Side-chain changes in a minibinder designed against a dehydrogenase

The target is a dehydrogenase from Clostridiales Family XVII. Incertae Sedis.

Target sequence, possibly a single domain of the protein: MIAIARLADEARAEQMGQLFQTLLGLPPEQQREQMQALIGQMAEQATDAEYLALCRTNMTLAAQLPEPVLQGFLDLRRQAVAALPAAWQERDQRLLMEAFRTLPESVQAPIGRVMGL

Starting minibinder: SKLSKAAAYFLIFFAILYGYESLEQKKGGEALKKILKELEEAEEVAKSIDPRLYEIVSKLAKKVREKI

Predicted complex (target, then binder):
């Protein structure tokens, strides 16, 4: 996932889609575990620039989802982050908001509504 | 609505995961109806991009429908 962050915007989104296609080959329990592992990898290994790039791409993709599915994604993400050390949770909150502020209203509106922003 | 291919996989992935978790948690009929609607949308999207995913979503939608 970290190498995906270094791609140009369109290639990054395409590779994230291929990552989810790969995860769809796993049983649902393993899908949840892999998502949690990927969030932990990002929190541990990503530079701020890589973190922001992944957040921007994932928010852009997630904003296209129906609200119940978007809520499920954000709930899973929240659970994965809550398992991290407090300092990493604080970094996530800061970088999520920084990425959010750089995105167009068409992405901000659905994300902000579900996140309580 | 027209989704990018990447967003289509994102939709299918989280619709499937959300559907399985909702059955596991034995959510009530109103919540299951909302999830079924989203699974039916994901089913239509999957039909146009990947027959394997179409089958997976269709089976899950059937299970949800049976619990309503």
């Amino acid at each position: 996932m970290i190498a995906i962050a270094r791609l140009a915007d369109e290639a990054r989104a395409e590779q994230m889609g291929q990552l989810f296609q790969t995860l769809l080959g796993l049983p649902p329990e393993q899908q949840r575990e892999q998502m949690q592992a990927l969030i932990g990898q990002m929190a541990e290994q990503a530079t701020d620039a890589e973190y922001l790039a992944l957040c921007r791409t994932n928010m852009t993709l997630a904003a296209q989802l129906p609200e119940p599915v978007l809520q499920g994604f954000l709930d899973l993400r929240r659970q994965a982050v809550a398992a991290l050390p407090a300092a990493w949770q604080e970094r996530d909150q800061r970088l999520l908001m920084e990425a959010f502020r750089t995105l167009p209203e068409s992405v901000q509106a659905p994300i902000g509504r579900v996140m309580g922003l | 609505s027209k989704l990018s291919k990447a967003a289509a996989y994102f939709l299918i992935f989280f619709a499937i995961l959300y559907g399985y978790e909702s059955l596991e948690q034995k959510k009530g009929g109103e919540a299951l109806k909302k999830i079924l609607k989203e699974l039916e949308e994901a089913e239509e999207v999957a039909k146009s991009i990947d027959p394997r995913l179409y089958e997976i979503v269709s089976k899950l939608a059937k299970k949800v429908r049976e619990k309503i």

All structures here are predicted, and every change in binding is a computational model's scoring of those structures, not a measurement.

The first variant, Y18→W in the binder's first helix, is level with the starting design by the score. Tyrosine rests against the target's P68, and tryptophan does the same. The binder's F10 picks up a contact with target M16, but the larger ring itself finds no new partner in this pose. The starting design remains the parent sequence.

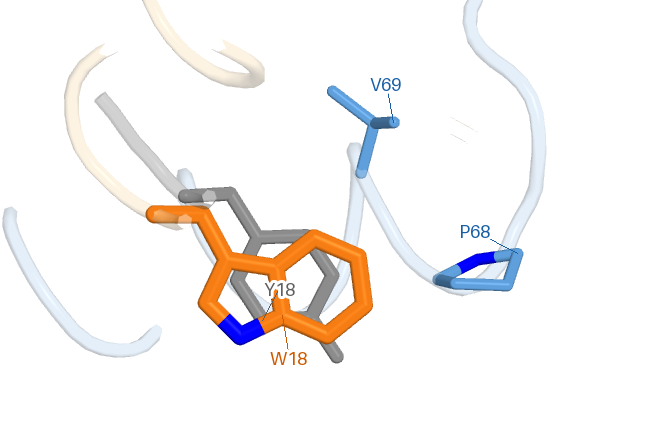
Y18→W beside target P68 and V69, with the old side chain in gray, the new one in orange and target residues in blue. These views use one predicted model apiece and draw its polar contacts as dashes; the text follows the consensus of the predictions, so the two can differ.

A7→M + F13→H, both in the first helix, is far inferior by the score. In the parent sequence A7 touches the target's Q64, while F13 lies in a largely nonpolar patch formed by target F20, L23, L24, Q31 and M35. The variant cannot be placed confidently on the target. A polar histidine may suit that patch poorly, or methionine may crowd Q64; the two possibilities cannot be separated.

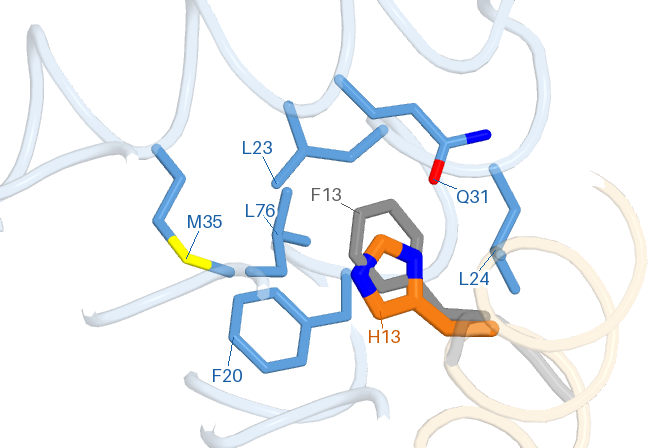
The F13→H swap with target F20, L23, L24, Q31, M35 and L76.

With E41→I in the second helix, the design is far superior by the score. The glutamate only grazes the target's P66, whereas isoleucine packs against both P66 and V69. The first helix also gains contacts, L17 with target M35 and Y18 with target G72 and L76. Proline and valine offer a charged group no compensation for lost water, so a branched hydrocarbon is plausibly the better neighbor. This variant becomes the parent sequence.

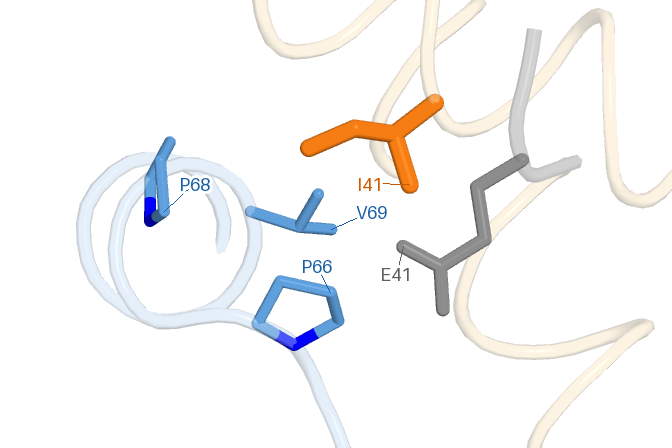
E41→I next to target P66, P68 and V69.

F14→Y, in the middle of the first helix, proves inferior by the score. The phenylalanine sits among the target's F20, M35 and F73; tyrosine keeps the two aromatic neighbors but loses the methionine. Its hydroxyl gains no hydrogen bond to the target, which suggests a cost for placing a polar group in these oily surroundings. F14 stays.

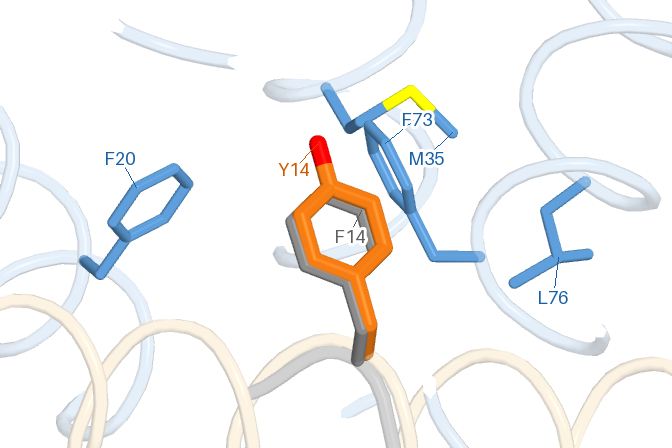
F14→Y among target F20, M35, F73 and L76.

The first-helix pair I12→P + L17→N is far inferior to the parent sequence by the score. Beforehand, I12 contacts the target's L24, and L17 lies against its R32, M35 and L76; afterwards no reliable pose emerges. Proline lacks the amide hydrogen needed in the middle of a helix, and asparagine is also a poor helix former. Distortion of the helix is a reasonable inference, though neither swap can be blamed individually.

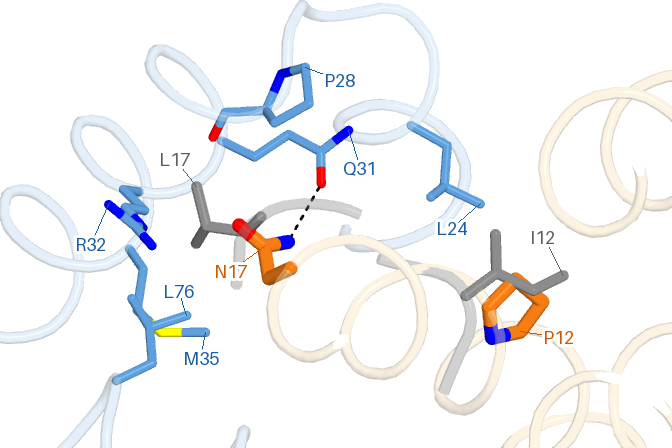
I12→P + L17→N with target L24, P28, Q31, R32, M35 and L76.

L17→Q, made alone, is superior by the score. Glutamine trades the leucine's packing on target R32, M35 and L76 for a hydrogen bond to target Q31. Elsewhere the binder's I41 reaches target P68, while its E21 loses a salt bridge to target R32. The site apparently rewards a polar group that can find a partner, and glutamine is both longer than asparagine and more at home in a helix. The swap is carried forward.

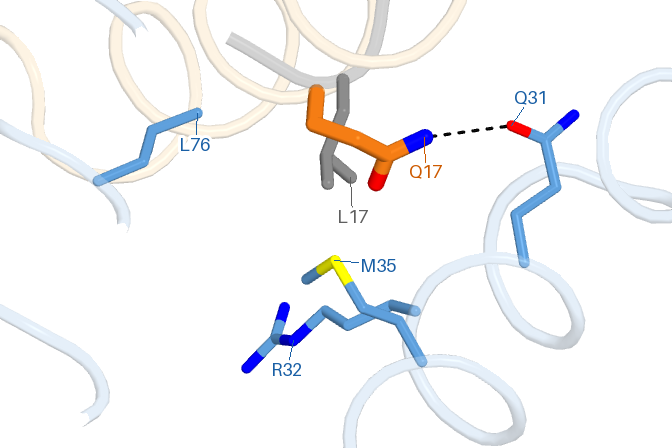
L17→Q near target Q31, R32, M35 and L76.

Y20→F, toward the end of the binder's first helix, comes out inferior by the score. Either ring packs against the target's P28, but the variant loses the contacts that binder K37 and I41 make with target P68. The local contacts do not explain why removing a hydroxyl should matter, and the tyrosine is retained.

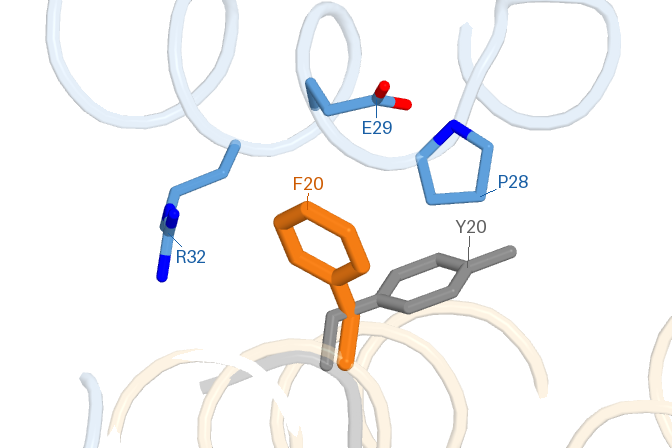
Y20→F beside target P28, E29 and R32.

The score is essentially unchanged by F13→L in the first helix. Leucine meets the same target residues as phenylalanine: F20, L23, L24, Q31 and M35. Around it, binder Y9 gains contacts with target F20 and L24, and binder I16 with target P28, while binder F14 loses target F20. The patch seems to need nonpolar bulk more than an aromatic ring. The parent sequence keeps F13.

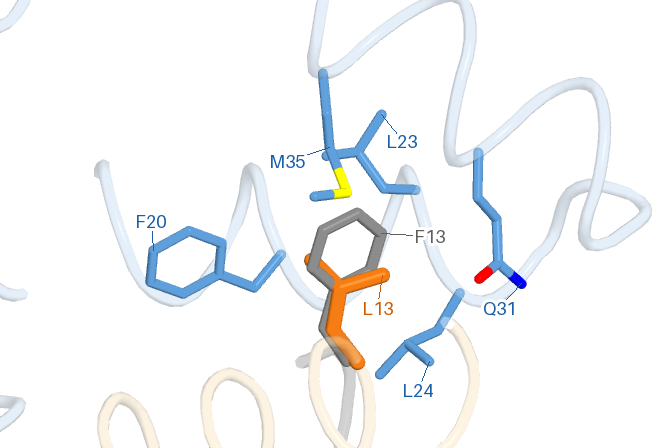
F13→L against target F20, L23, L24, Q31 and M35.

Y9→A + F14→A, which shortens two first-helix side chains, is inferior by the score. Y9 packs on and hydrogen-bonds to the target's Q21, whereas alanine touches only its G17. At position 14, packing against target F20 and F73 dwindles to glancing contact with L65, V69 and F73. The binder's S4 also loses its hydrogen bonds to target Q64. An underfilled interface is the likely cause, although this variant cannot apportion the loss.

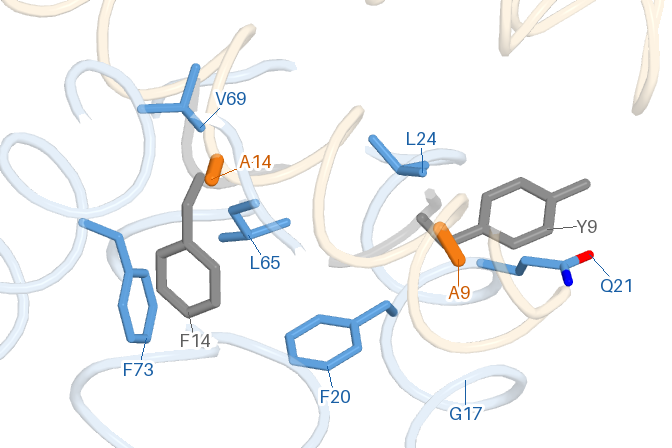
Y9→A + F14→A with target G17, F20, Q21, L24, L65, V69 and F73.

For the single swap Y9→L, the score shows no real difference. Leucine packs on the target's G17 and Q21 but cannot hydrogen-bond to Q21, a role that the binder's D50 takes over. Other small gains accompany the loss of binder S4's bonds to target Q64 and binder I12's contact with target L24. The tyrosine's hydrogen bond thus looks dispensable, pointing tentatively to F14→A as the costlier swap in the preceding pair. Y9 is kept.

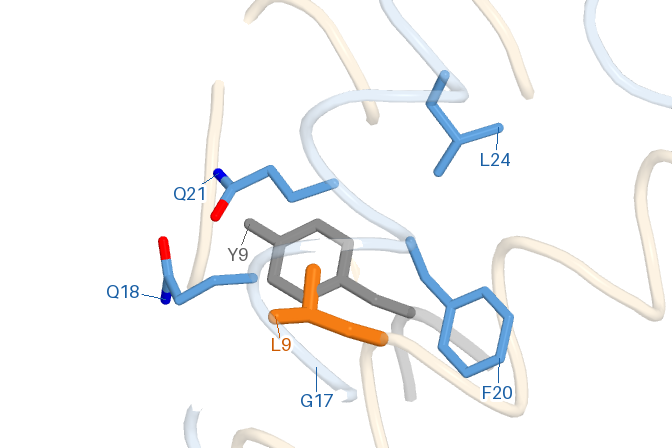
Y9→L near target G17, Q18, F20, Q21 and L24.

A6→L, at the start of the first helix, is far inferior by the score. Alanine only brushes the target's A13, G17 and L61, and with leucine the model finds no convincing arrangement of the two chains. Light contact need not mean spare room: the binder probably passes too close to the target's helices here to accommodate a long, branched side chain.

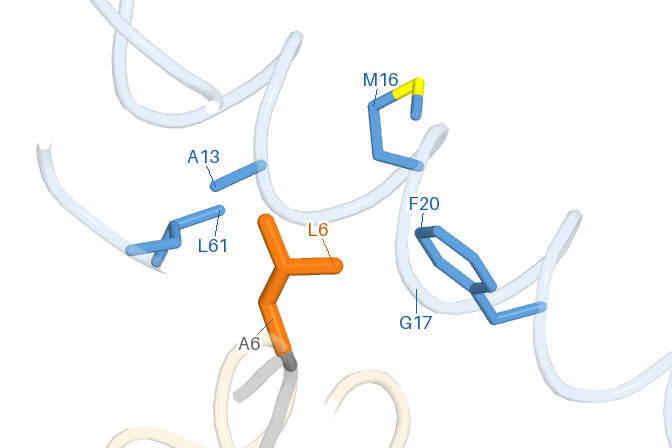
A6→L facing target A13, M16, G17, F20 and L61.

By the score, F10→I in the first helix is inferior to the parent sequence. Phenylalanine occupies a pocket lined by the target's F20, L61, A62, L65 and F73, of which isoleucine reaches only F20 and L61. Binder F14 gains target L76, but binder I41 loses target P68. Isoleucine is nonpolar too, yet it is shorter and branches next to the backbone, so it presumably cannot fill the pocket.

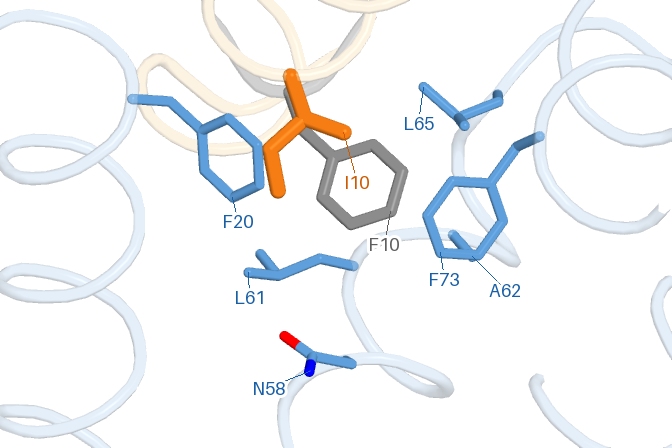
F10→I with target F20, N58, L61, A62, L65 and F73.

At the same position, F10→D is far inferior by the score. The phenylalanine's packing against target F20, L61, A62, L65 and F73 gives way to a complex too uncertain to interpret. Aspartate would leave much of the pocket empty and bury a negative charge among hydrocarbon side chains, a likely reason for the steep fall in predicted binding. F10 remains in the parent sequence.

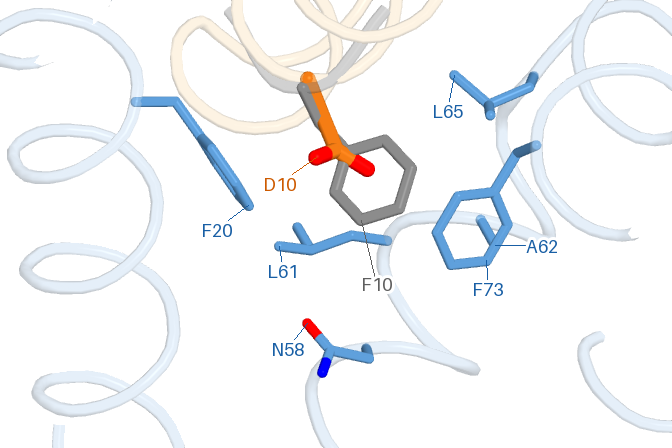
F10→D laid onto the parent sequence's pose, with target F20, N58, L61, A62, L65 and F73.

F13→M + I16→F, a turn apart on the first helix, scores about the same as the parent sequence. Methionine preserves the contacts with target F20, L23, L24, Q31 and M35, again suggesting a patch tolerant of different nonpolar shapes. Where I16 skims target L24 and Q31, phenylalanine packs on P28 and Q31. Binder Q17 gains a hydrogen bond to the backbone of target P28, and binder Y20 one to target E29, while binder K37 loses target P68. The added contacts bring no net predicted benefit, and neither swap is adopted.

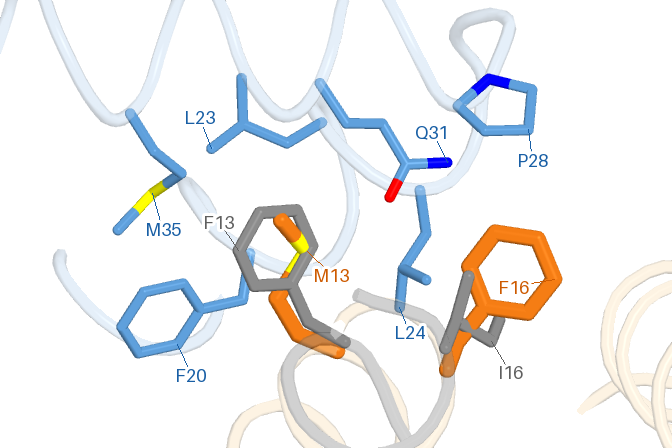
F13→M + I16→F with target F20, L23, L24, P28, Q31 and M35.

Combining swaps in the first and second helices, A6→P + E38→A is superior by the score. Proline packs on the target's A13 and L61, which alanine only brushes. It is more compact than leucine, and a helix's first turn tolerates its backbone well. At position 38, glutamate touches target P68 and V69, and alanine keeps V69 while removing a charge from this nonpolar surface. Binder E21 also gains contact with target L76. Either swap could be responsible, and both enter the parent sequence.

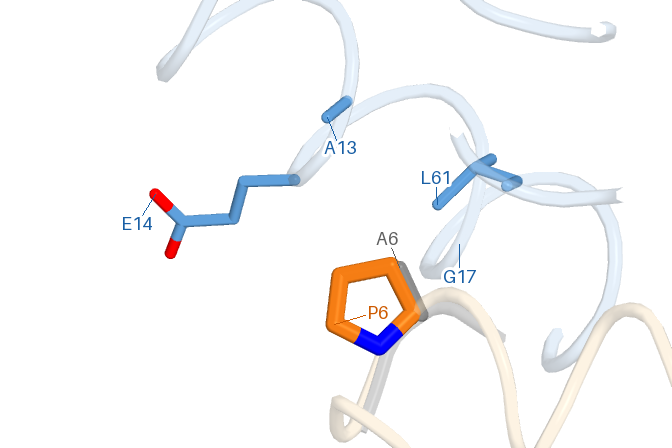
The A6→P swap beside target A13, E14, G17 and L61.

F10→M + Y18→W, both in the first helix, is superior by the score. Methionine gives up a contact with target N58 but holds F20, L61, A62, L65 and F73; its long, flexible chain apparently reaches where isoleucine cannot. Tryptophan keeps the tyrosine's packing on target G72 and L76 and its hydrogen bond to target D75, and adds target Q71. Binder L11 also gains target P66. Y18→W made no difference in the starting design, but its neighbors have since changed, so the credit cannot simply go to methionine. Both swaps are carried forward.

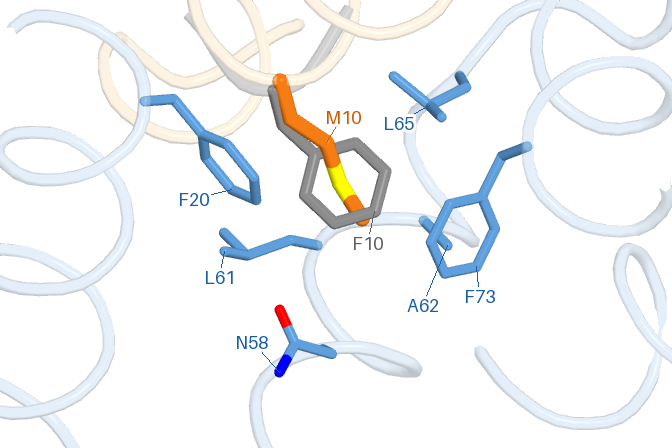
The F10→M swap with target F20, N58, L61, A62, L65 and F73.

S48→E, in the second helix, leaves the score about where it was. Neither serine nor glutamate makes a persistent contact with the target, so the added charge presumably stays in solvent. The parent sequence is unchanged.

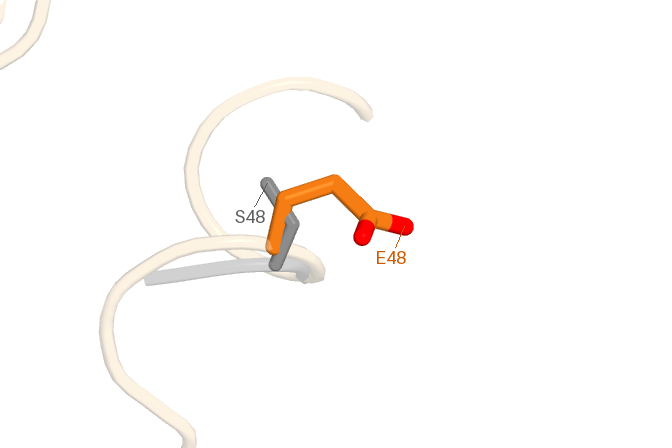
S48→E, with no target residue close enough to be drawn.

The best design overall carries A6→P + F10→M + L17→Q + Y18→W + E38→A + E41→I. It is far superior to the starting design by the score, and its interface is predicted with confidence.

Final sequence: SKLSKPAAYMLIFFAIQWGYESLEQKKGGEALKKILKALEIAEEVAKSIDPRLYEIVSKLAKKVREKI

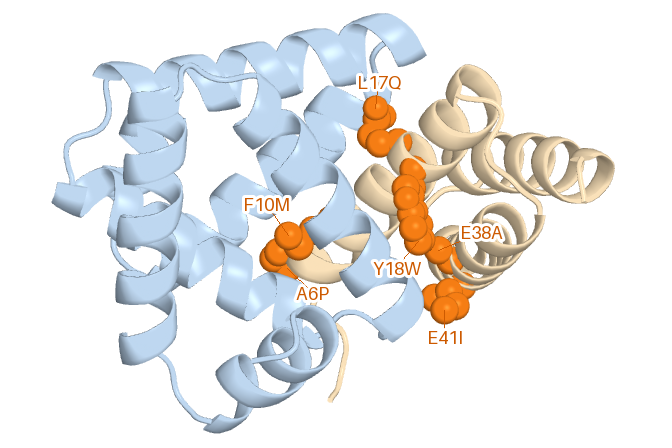
The final complex, with the target in pale blue, the binder in pale orange and the side chains that differ from the start as orange spheres.

The predictions favor a binder whose first helix presents a nonpolar face at positions 10, 13 and 14, supported by L11 and I12. Position 10 needs a long hydrophobic side chain, methionine or phenylalanine, for the pocket between target F20, L61, A62, L65 and F73. Position 13 accepts phenylalanine, leucine or, in the one pairing tried, methionine against target F20, L23, L24 and M35. Position 14 does best with phenylalanine beside target F20 and F73. On the second helix, isoleucine at 41 over target P66 and V69 gives the clearest gain from a single swap, and alanine at 38 belongs to a favored pair.

Around this core, the model prefers a compact residue at binder position 6, glutamine at 17 to bond with target Q31, and tyrosine at 20 against target P28. At 18 it accommodates a large aromatic able to donate a hydrogen bond to target D75. Positions 9 and 48 tolerate the single swaps tried. The predictions argue against bulk at 6, a short or charged side chain at 10, a hydroxyl at 14 and glutamate at 41. Less certainly, since they appear only in pairs, they also discourage methionine at 7, mid-helix proline at 12, histidine at 13, alanine at 14 and asparagine at 17.